Design review of a nanobody against a SAM-dependent methyltransferase

The target is a SAM-dependent methyltransferase from Pseudomonadota, possibly one domain of a larger protein. The site is a largely hydrophobic surface of beta strands, with charged side chains and loops alongside.

Target sequence: METARAEAARRGLGNLDVRRGSAETLPCPDAAFDLVVTRHSAHHWHDVATGLREARRVLKPGGLAVIMDVVTPGSALLDTWLQSLELLRDPSHVRNYSVEEWRKMLAVAGFGPVTTSRFRLRLEFSSWIRRMNTPEVHVQAIRSLQGRAGAEIVRHFEMEADGSFTLDTMLMAAEG

The starting binder is a 112-residue nanobody (VHH): EVQLVESGGGLVQAGGSLRLSCVASGIDYDLLFMAWYRQPPGNERDWVATIVLHVTFYADSVKGRFTVSRDNAKNTLYLQMNSLEPEDTATYYCWDFFRDIWGQGTLVTVSS

Numbering is sequential along each chain rather than by an antibody scheme, and all mutations are in the binder. Every structure and binding effect here is computed, not measured.

Initially, binder Phe33 in CDR1 and Phe97 and Phe98 in CDR3 gather around target Met68. CDR2 spans target Leu35, Leu64 and Ala173, while framework Tyr37 and Trp47 meet the target's Arg11 to Gly14 stretch. Each candidate is made from, and compared with, the incumbent, meaning the best design so far.

1. Phe98 to Ile changes a CDR3 ring that rests on target Met68 and Phe119. The candidate comes out far behind in the prediction and is dropped. It cannot be placed reliably on the target, perhaps because a short, branched side chain cannot replace a flat ring between methionine and phenylalanine.

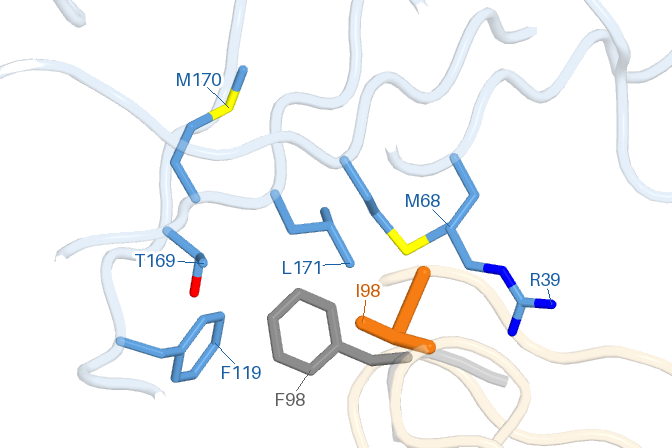
Phe98 to Ile is overlaid on the earlier pose, with the old side chain gray, the new one orange and target residues, including Met68 and Phe119, blue. Dashes in these pictures mark polar contacts in a single prediction; some don't hold up in repeat predictions, and the text doesn't count them.

2. Phe97 to Leu and Asp100 to Glu come together in CDR3. Phe97 touches target Val37, Arg39 and Met68, and its backbone hydrogen-bonds to Arg39, with which Asp100 forms a salt bridge. The pair comes out behind in the prediction, so the starting design stays. No dependable binding geometry emerges, and neither mutation can be blamed alone.

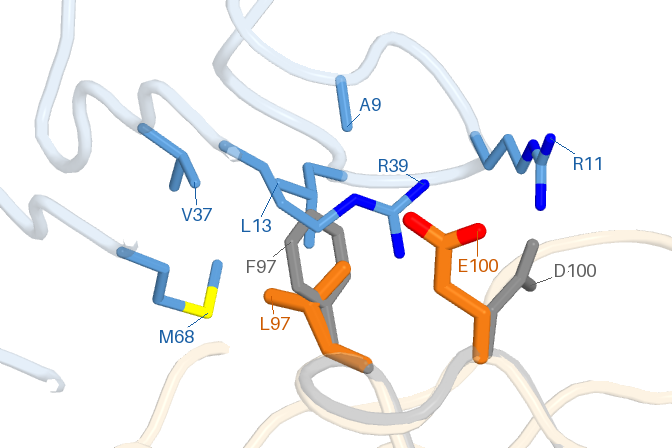
Phe97 to Leu and Asp100 to Glu are overlaid on the earlier pose beside target Val37, Arg39 and Met68.

3. Leu53 to Phe enlarges a CDR2 residue lying against target Thr115 and Ala173. In the prediction it comes out ahead and becomes the incumbent. The ring keeps those partners and adds target Thr116, Ser117 and Leu171, while binder Leu32 also reaches Leu171. A broad, flat side chain probably covers these strands more fully.

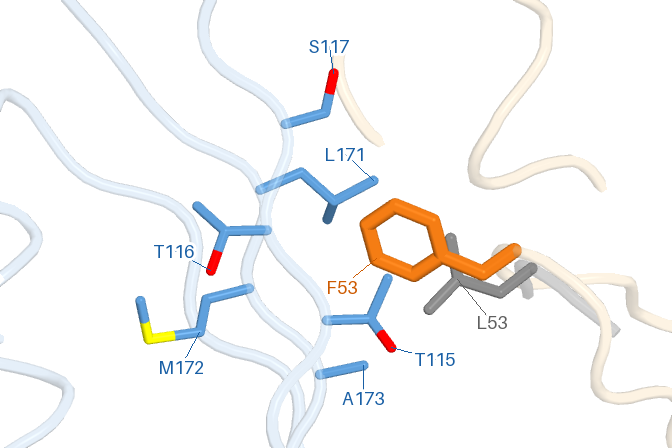
Leu53 to Phe is shown against target Thr115, Ser117, Leu171 and Ala173.

4. Phe98 to Leu alters a residue that now touches target Met68, Phe119 and Leu171 and hydrogen-bonds through its backbone to target Arg39. This candidate comes out far behind in the prediction and is discarded. Its placement is uncertain, as with isoleucine, suggesting that hydrophobicity without the ring's size and shape is insufficient.

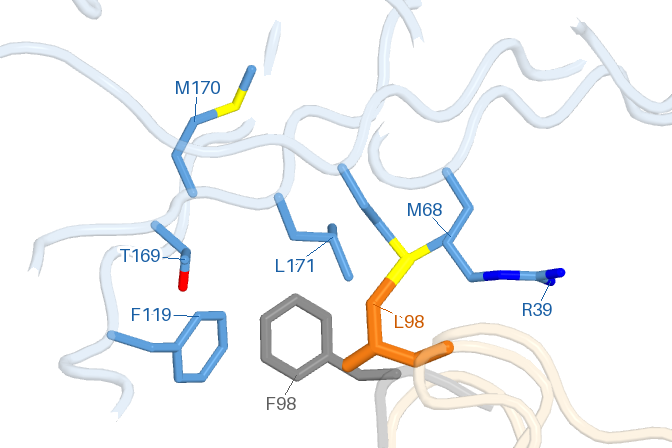
Phe98 to Leu appears with target Arg39, Met68, Phe119 and Leu171.

5. Arg99 to Ala trims a CDR3 side chain that only grazes target Arg39 and Phe119. The prediction puts it about level, and the incumbent stays. Ala99 still brushes Arg39. The binder shifts, its Val52 gaining target Leu64 and its Phe33 losing target Met68 and Leu171. The arginine seems to contribute little.

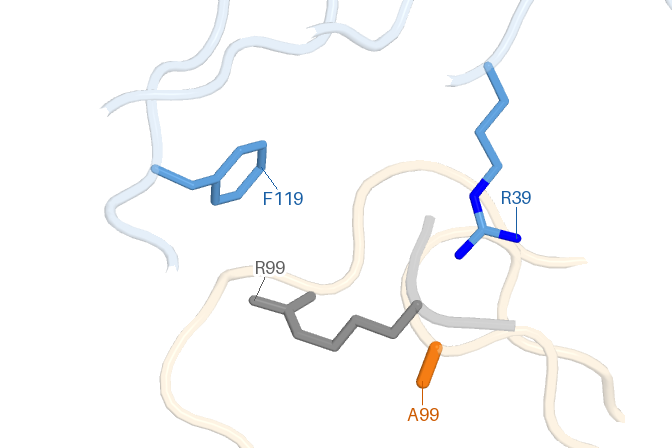
Arg99 to Ala is drawn near target Arg39 and Phe119.

6. Val52 to Ser puts a hydroxyl at a CDR2 position in light contact with target Leu64 and Val66. It comes out far behind in the prediction, and valine stays. The modelled complex is unreliable. Such light contact does not explain so large a loss, though valine may support the loop or shield a hydrophobic patch.

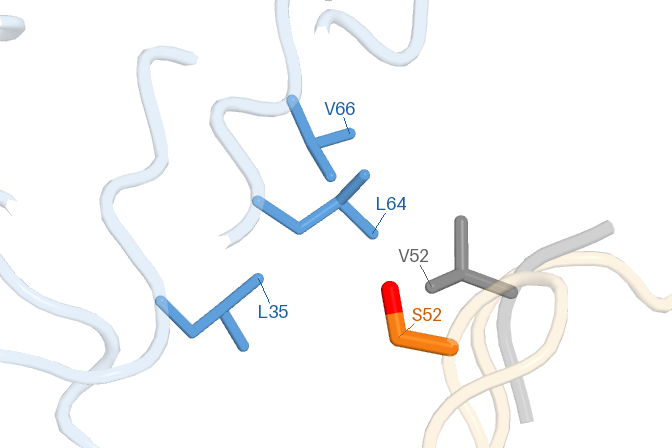
Val52 to Ser is shown with target Leu35, Leu64 and Val66.

7. Phe33 to Leu is paired with Phe98 to Leu. Both rings touch target Met68 and Leu171, with Phe33 also covering target Val37 and Val66, and Phe98 target Phe119. The candidate comes out behind in the prediction and is set aside. Leu33 retains only Leu171, while Leu98 keeps Met68 and Phe119 but loses the backbone bond to target Arg39. Binder Phe97 trades side-chain contact with Arg39 for target Leu13, and binder Asp100 gains a salt bridge to Arg39. Smaller side chains probably underfill the surface, though it is unclear why the pair suffers less than Leu98 alone.

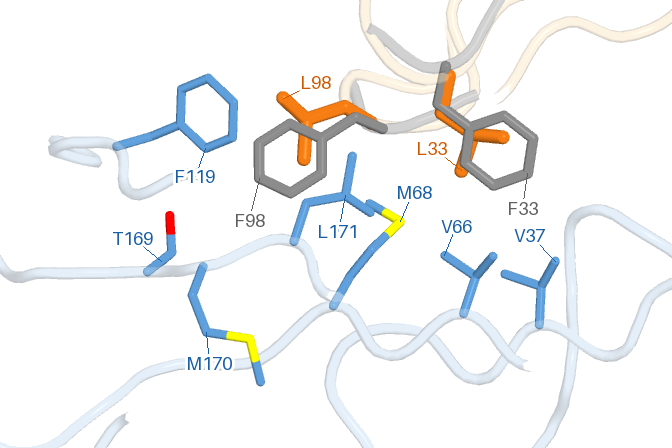
Phe33 to Leu and Phe98 to Leu appear with target Val37, Val66, Met68, Phe119 and Leu171.

8. Phe57 to Ala removes a CDR2 ring that lies over target Asp34, Leu35 and Leu64. The prediction has it coming out behind, so Phe57 remains. Alanine makes no lasting contact, and the binder moves: its Thr50 and Val52 reach target Leu35 and Leu64 respectively, while its Phe97 ring leaves target Arg39 and Met68. Phe57 may steady the binder's orientation.

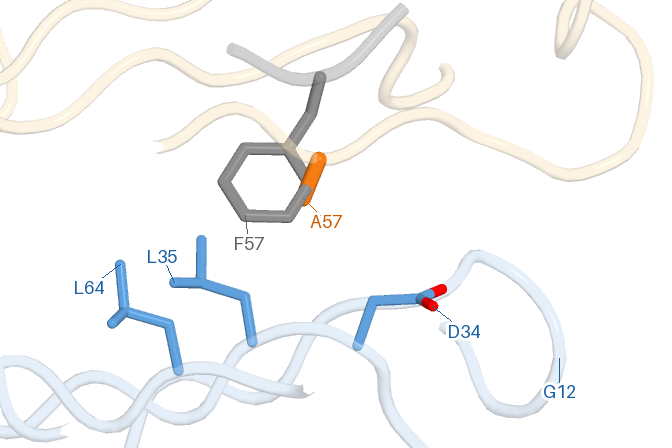
Phe57 to Ala is drawn beside target Asp34, Leu35 and Leu64.

9. Ala35 to Met lengthens a CDR1 residue with no persistent target contact. The result is about even in the prediction, and the mutation is not kept. Methionine finds no steady partner either, which may explain the indifference, although the binder shifts and its Asp100 settles against target Arg39.

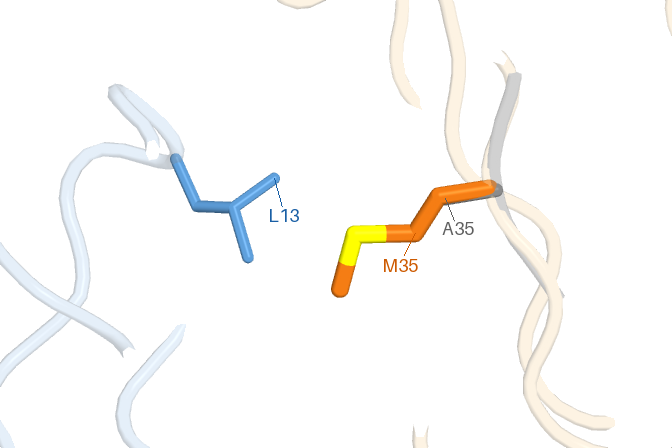
Ala35 to Met is shown with target Leu13.

10. Phe97 to Glu puts a charge in place of the CDR3 ring touching target Val37, Arg39 and Met68. This candidate comes out ahead in the prediction and takes over as incumbent. In a shifted pose, Glu97 keeps the backbone hydrogen bond to Arg39 and forms a salt bridge with target Arg5. Either charge pairing or removal of a bulky ring could be responsible.

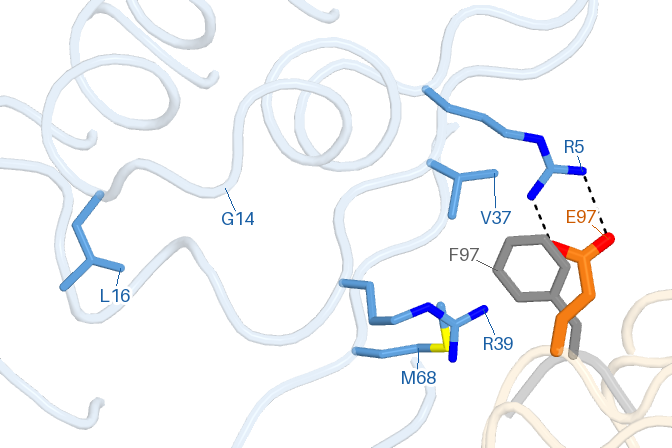
Phe97 to Glu appears among target Arg5, Val37, Arg39 and Met68.

11. Phe33 to Ile changes the CDR1 ring covering target Val37, Val66, Met68 and Leu171. In the prediction it comes out far behind, leaving the incumbent in place. Isoleucine keeps Met68 and Leu171 but misses the valines. Binder Leu32 also loses target Leu171, Phe53 loses target Thr116, and Phe98 loses its bond to target Arg39. The ring probably helps seat all the binding loops.

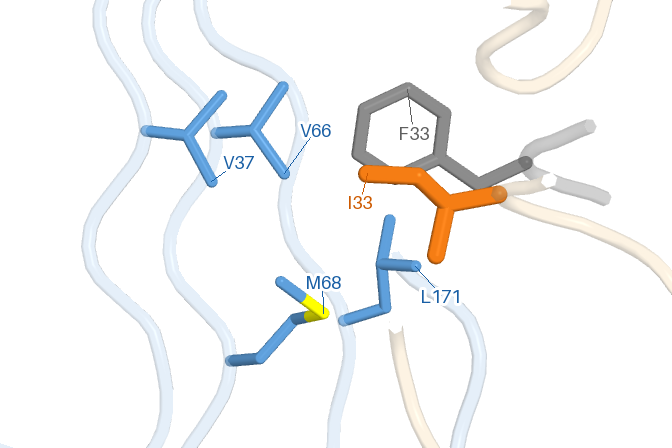
Phe33 to Ile is drawn against target Val37, Val66, Met68 and Leu171.

12. Val52 to Ser is combined with Tyr58 to Asp in CDR2. Val52 now rests on target Val66, while Tyr58 has no stable target partner. Together they come out far behind in the prediction and are dropped. Ser52 only skims target Leu64 and Val66, and Asp58 target Arg11. Binder Phe53 loses target Thr116 and Ser117, and target Arg39 loses its bond to binder Phe98 while gaining a salt bridge with binder Asp100. Serine is a likely cause given candidate 6, but Asp58 may contribute.

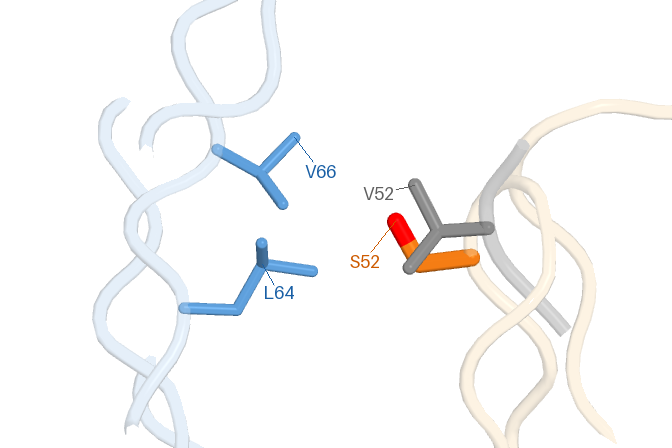
Val52 to Ser is shown beside target Leu64 and Val66.

13. Ala59 to Phe accompanies Glu97 to Val. Ala59 in CDR2 has no regular target contact, whereas Glu97 pairs with target Arg5 and bonds through its backbone to target Arg39. The candidate comes out about level in the prediction, and the incumbent holds. Phe59 finds no steady partner, and Val97 keeps only the backbone bond. Unless Phe59 compensates, the salt bridge looks dispensable, so candidate 10 may owe more to shedding the ring.

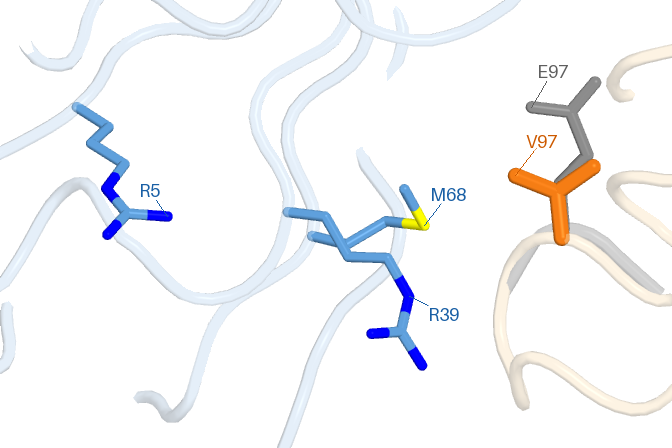
Glu97 to Val appears with target Arg5, Arg39 and Met68.

14. Phe53 to Ile replaces the CDR2 ring spanning target Thr115 to Ser117, Leu171 and Ala173. It comes out far behind in the prediction and is not adopted. Isoleucine holds only Thr115, and as the binder shifts, its Leu32 loses target Leu171 and its Phe98 the bond to target Arg39. A side chain that branches near the backbone probably cannot reach across these strands.

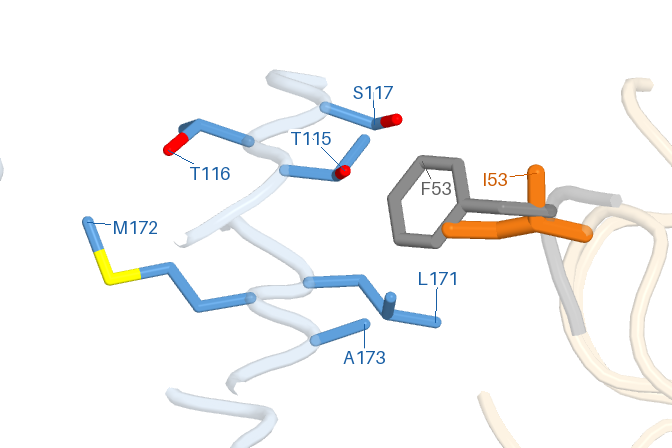
Phe53 to Ile is drawn with target Thr115, Ser117, Leu171 and Ala173.

15. Asp30 to Pro in CDR1 comes with Val55 to Tyr in CDR2. Asp30 makes no sustained target contact, and Val55 touches target Leu64. The pair comes out ahead in the prediction, giving a new incumbent. Tyr55 keeps Leu64 and both touches and hydrogen-bonds to target Glu175, while binder Phe53 adds target Met172. Tyrosine plausibly suits this mix of nonpolar and acidic surface. Pro30 has no steady partner but could stiffen its loop, so neither mutation earns sole credit.

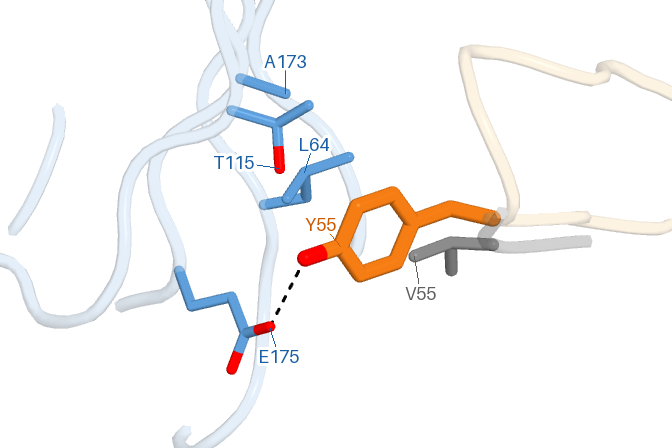
Val55 to Tyr is shown near target Leu64, Thr115, Ala173 and Glu175.

16. Tyr29 to Phe is joined by Phe53 to Leu. Tyr29 in CDR1 touches target Phe119, and Phe53 covers target Thr115 to Ser117 and Leu171 to Ala173. In the prediction this candidate comes out behind, and neither mutation is kept. Phe29 still meets Phe119, but Leu53 retains only Thr115 and Leu171. The binder shifts, its Phe98 losing target Met170 and switching its backbone bond from target Arg39 to His40. Reduced coverage at position 53 is the likelier cause given candidate 3, though Phe29 is not tested alone.

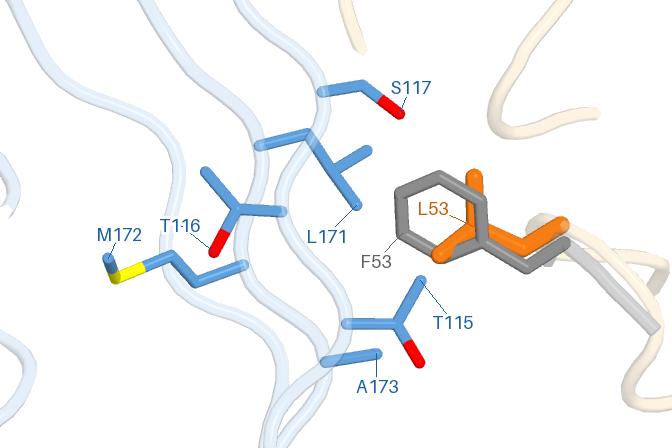
Phe53 to Leu appears against target Thr115, Ser117, Leu171 and Ala173.

The best design overall is candidate 15, which carries Asp30 to Pro, Leu53 to Phe, Val55 to Tyr and Phe97 to Glu. It comes out far ahead of the starting design in the prediction, and its interface is modelled with confidence.

Final sequence: EVQLVESGGGLVQAGGSLRLSCVASGIDYPLLFMAWYRQPPGNERDWVATIVFHYTFYADSVKGRFTVSRDNAKNTLYLQMNSLEPEDTATYYCWDEFRDIWGQGTLVTVSS

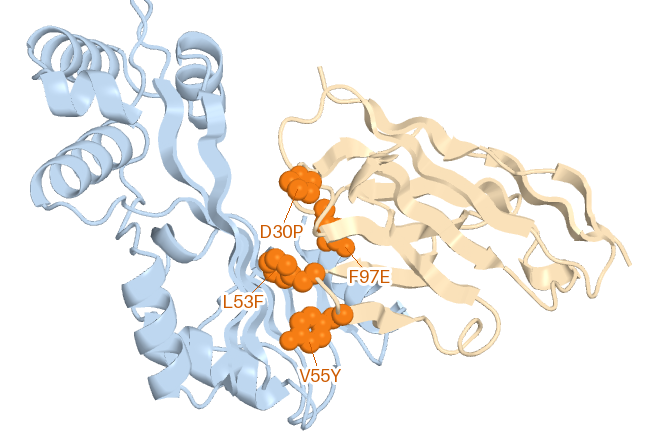
The whole final complex shows the target in pale blue and the binder in pale orange, with side chains that differ from the start as orange spheres.

Against this target, the predictions favor aromatic rings spread across the hydrophobic strands. Binder Phe33 covers target Val37, Val66, Met68 and Leu171, and Phe98 lies among target Met68, Phe119, Met170 and Leu171. Phe53 bridges the strands bearing target Thr115 and Ala173, while Phe57 covers target Asp34, Leu35 and Leu64. At binder position 52, near target Val66, nonpolar valine is preferred to serine.

Around that core, the predictions accommodate polar groups. Binder Tyr55 reaches target Glu175, although it is favored only as tested, together with Pro30. Target Arg39 takes backbone hydrogen bonds from binder positions 97 and 98 and a salt bridge from binder Asp100. Position 97 does better with glutamate than phenylalanine, but may not need the charge. The mutations tried at binder positions 35, 59 and 99 make little apparent difference. For predicted binding, the changes to avoid are leucine or isoleucine at 33, 53 or 98, alanine at 57 and serine at 52.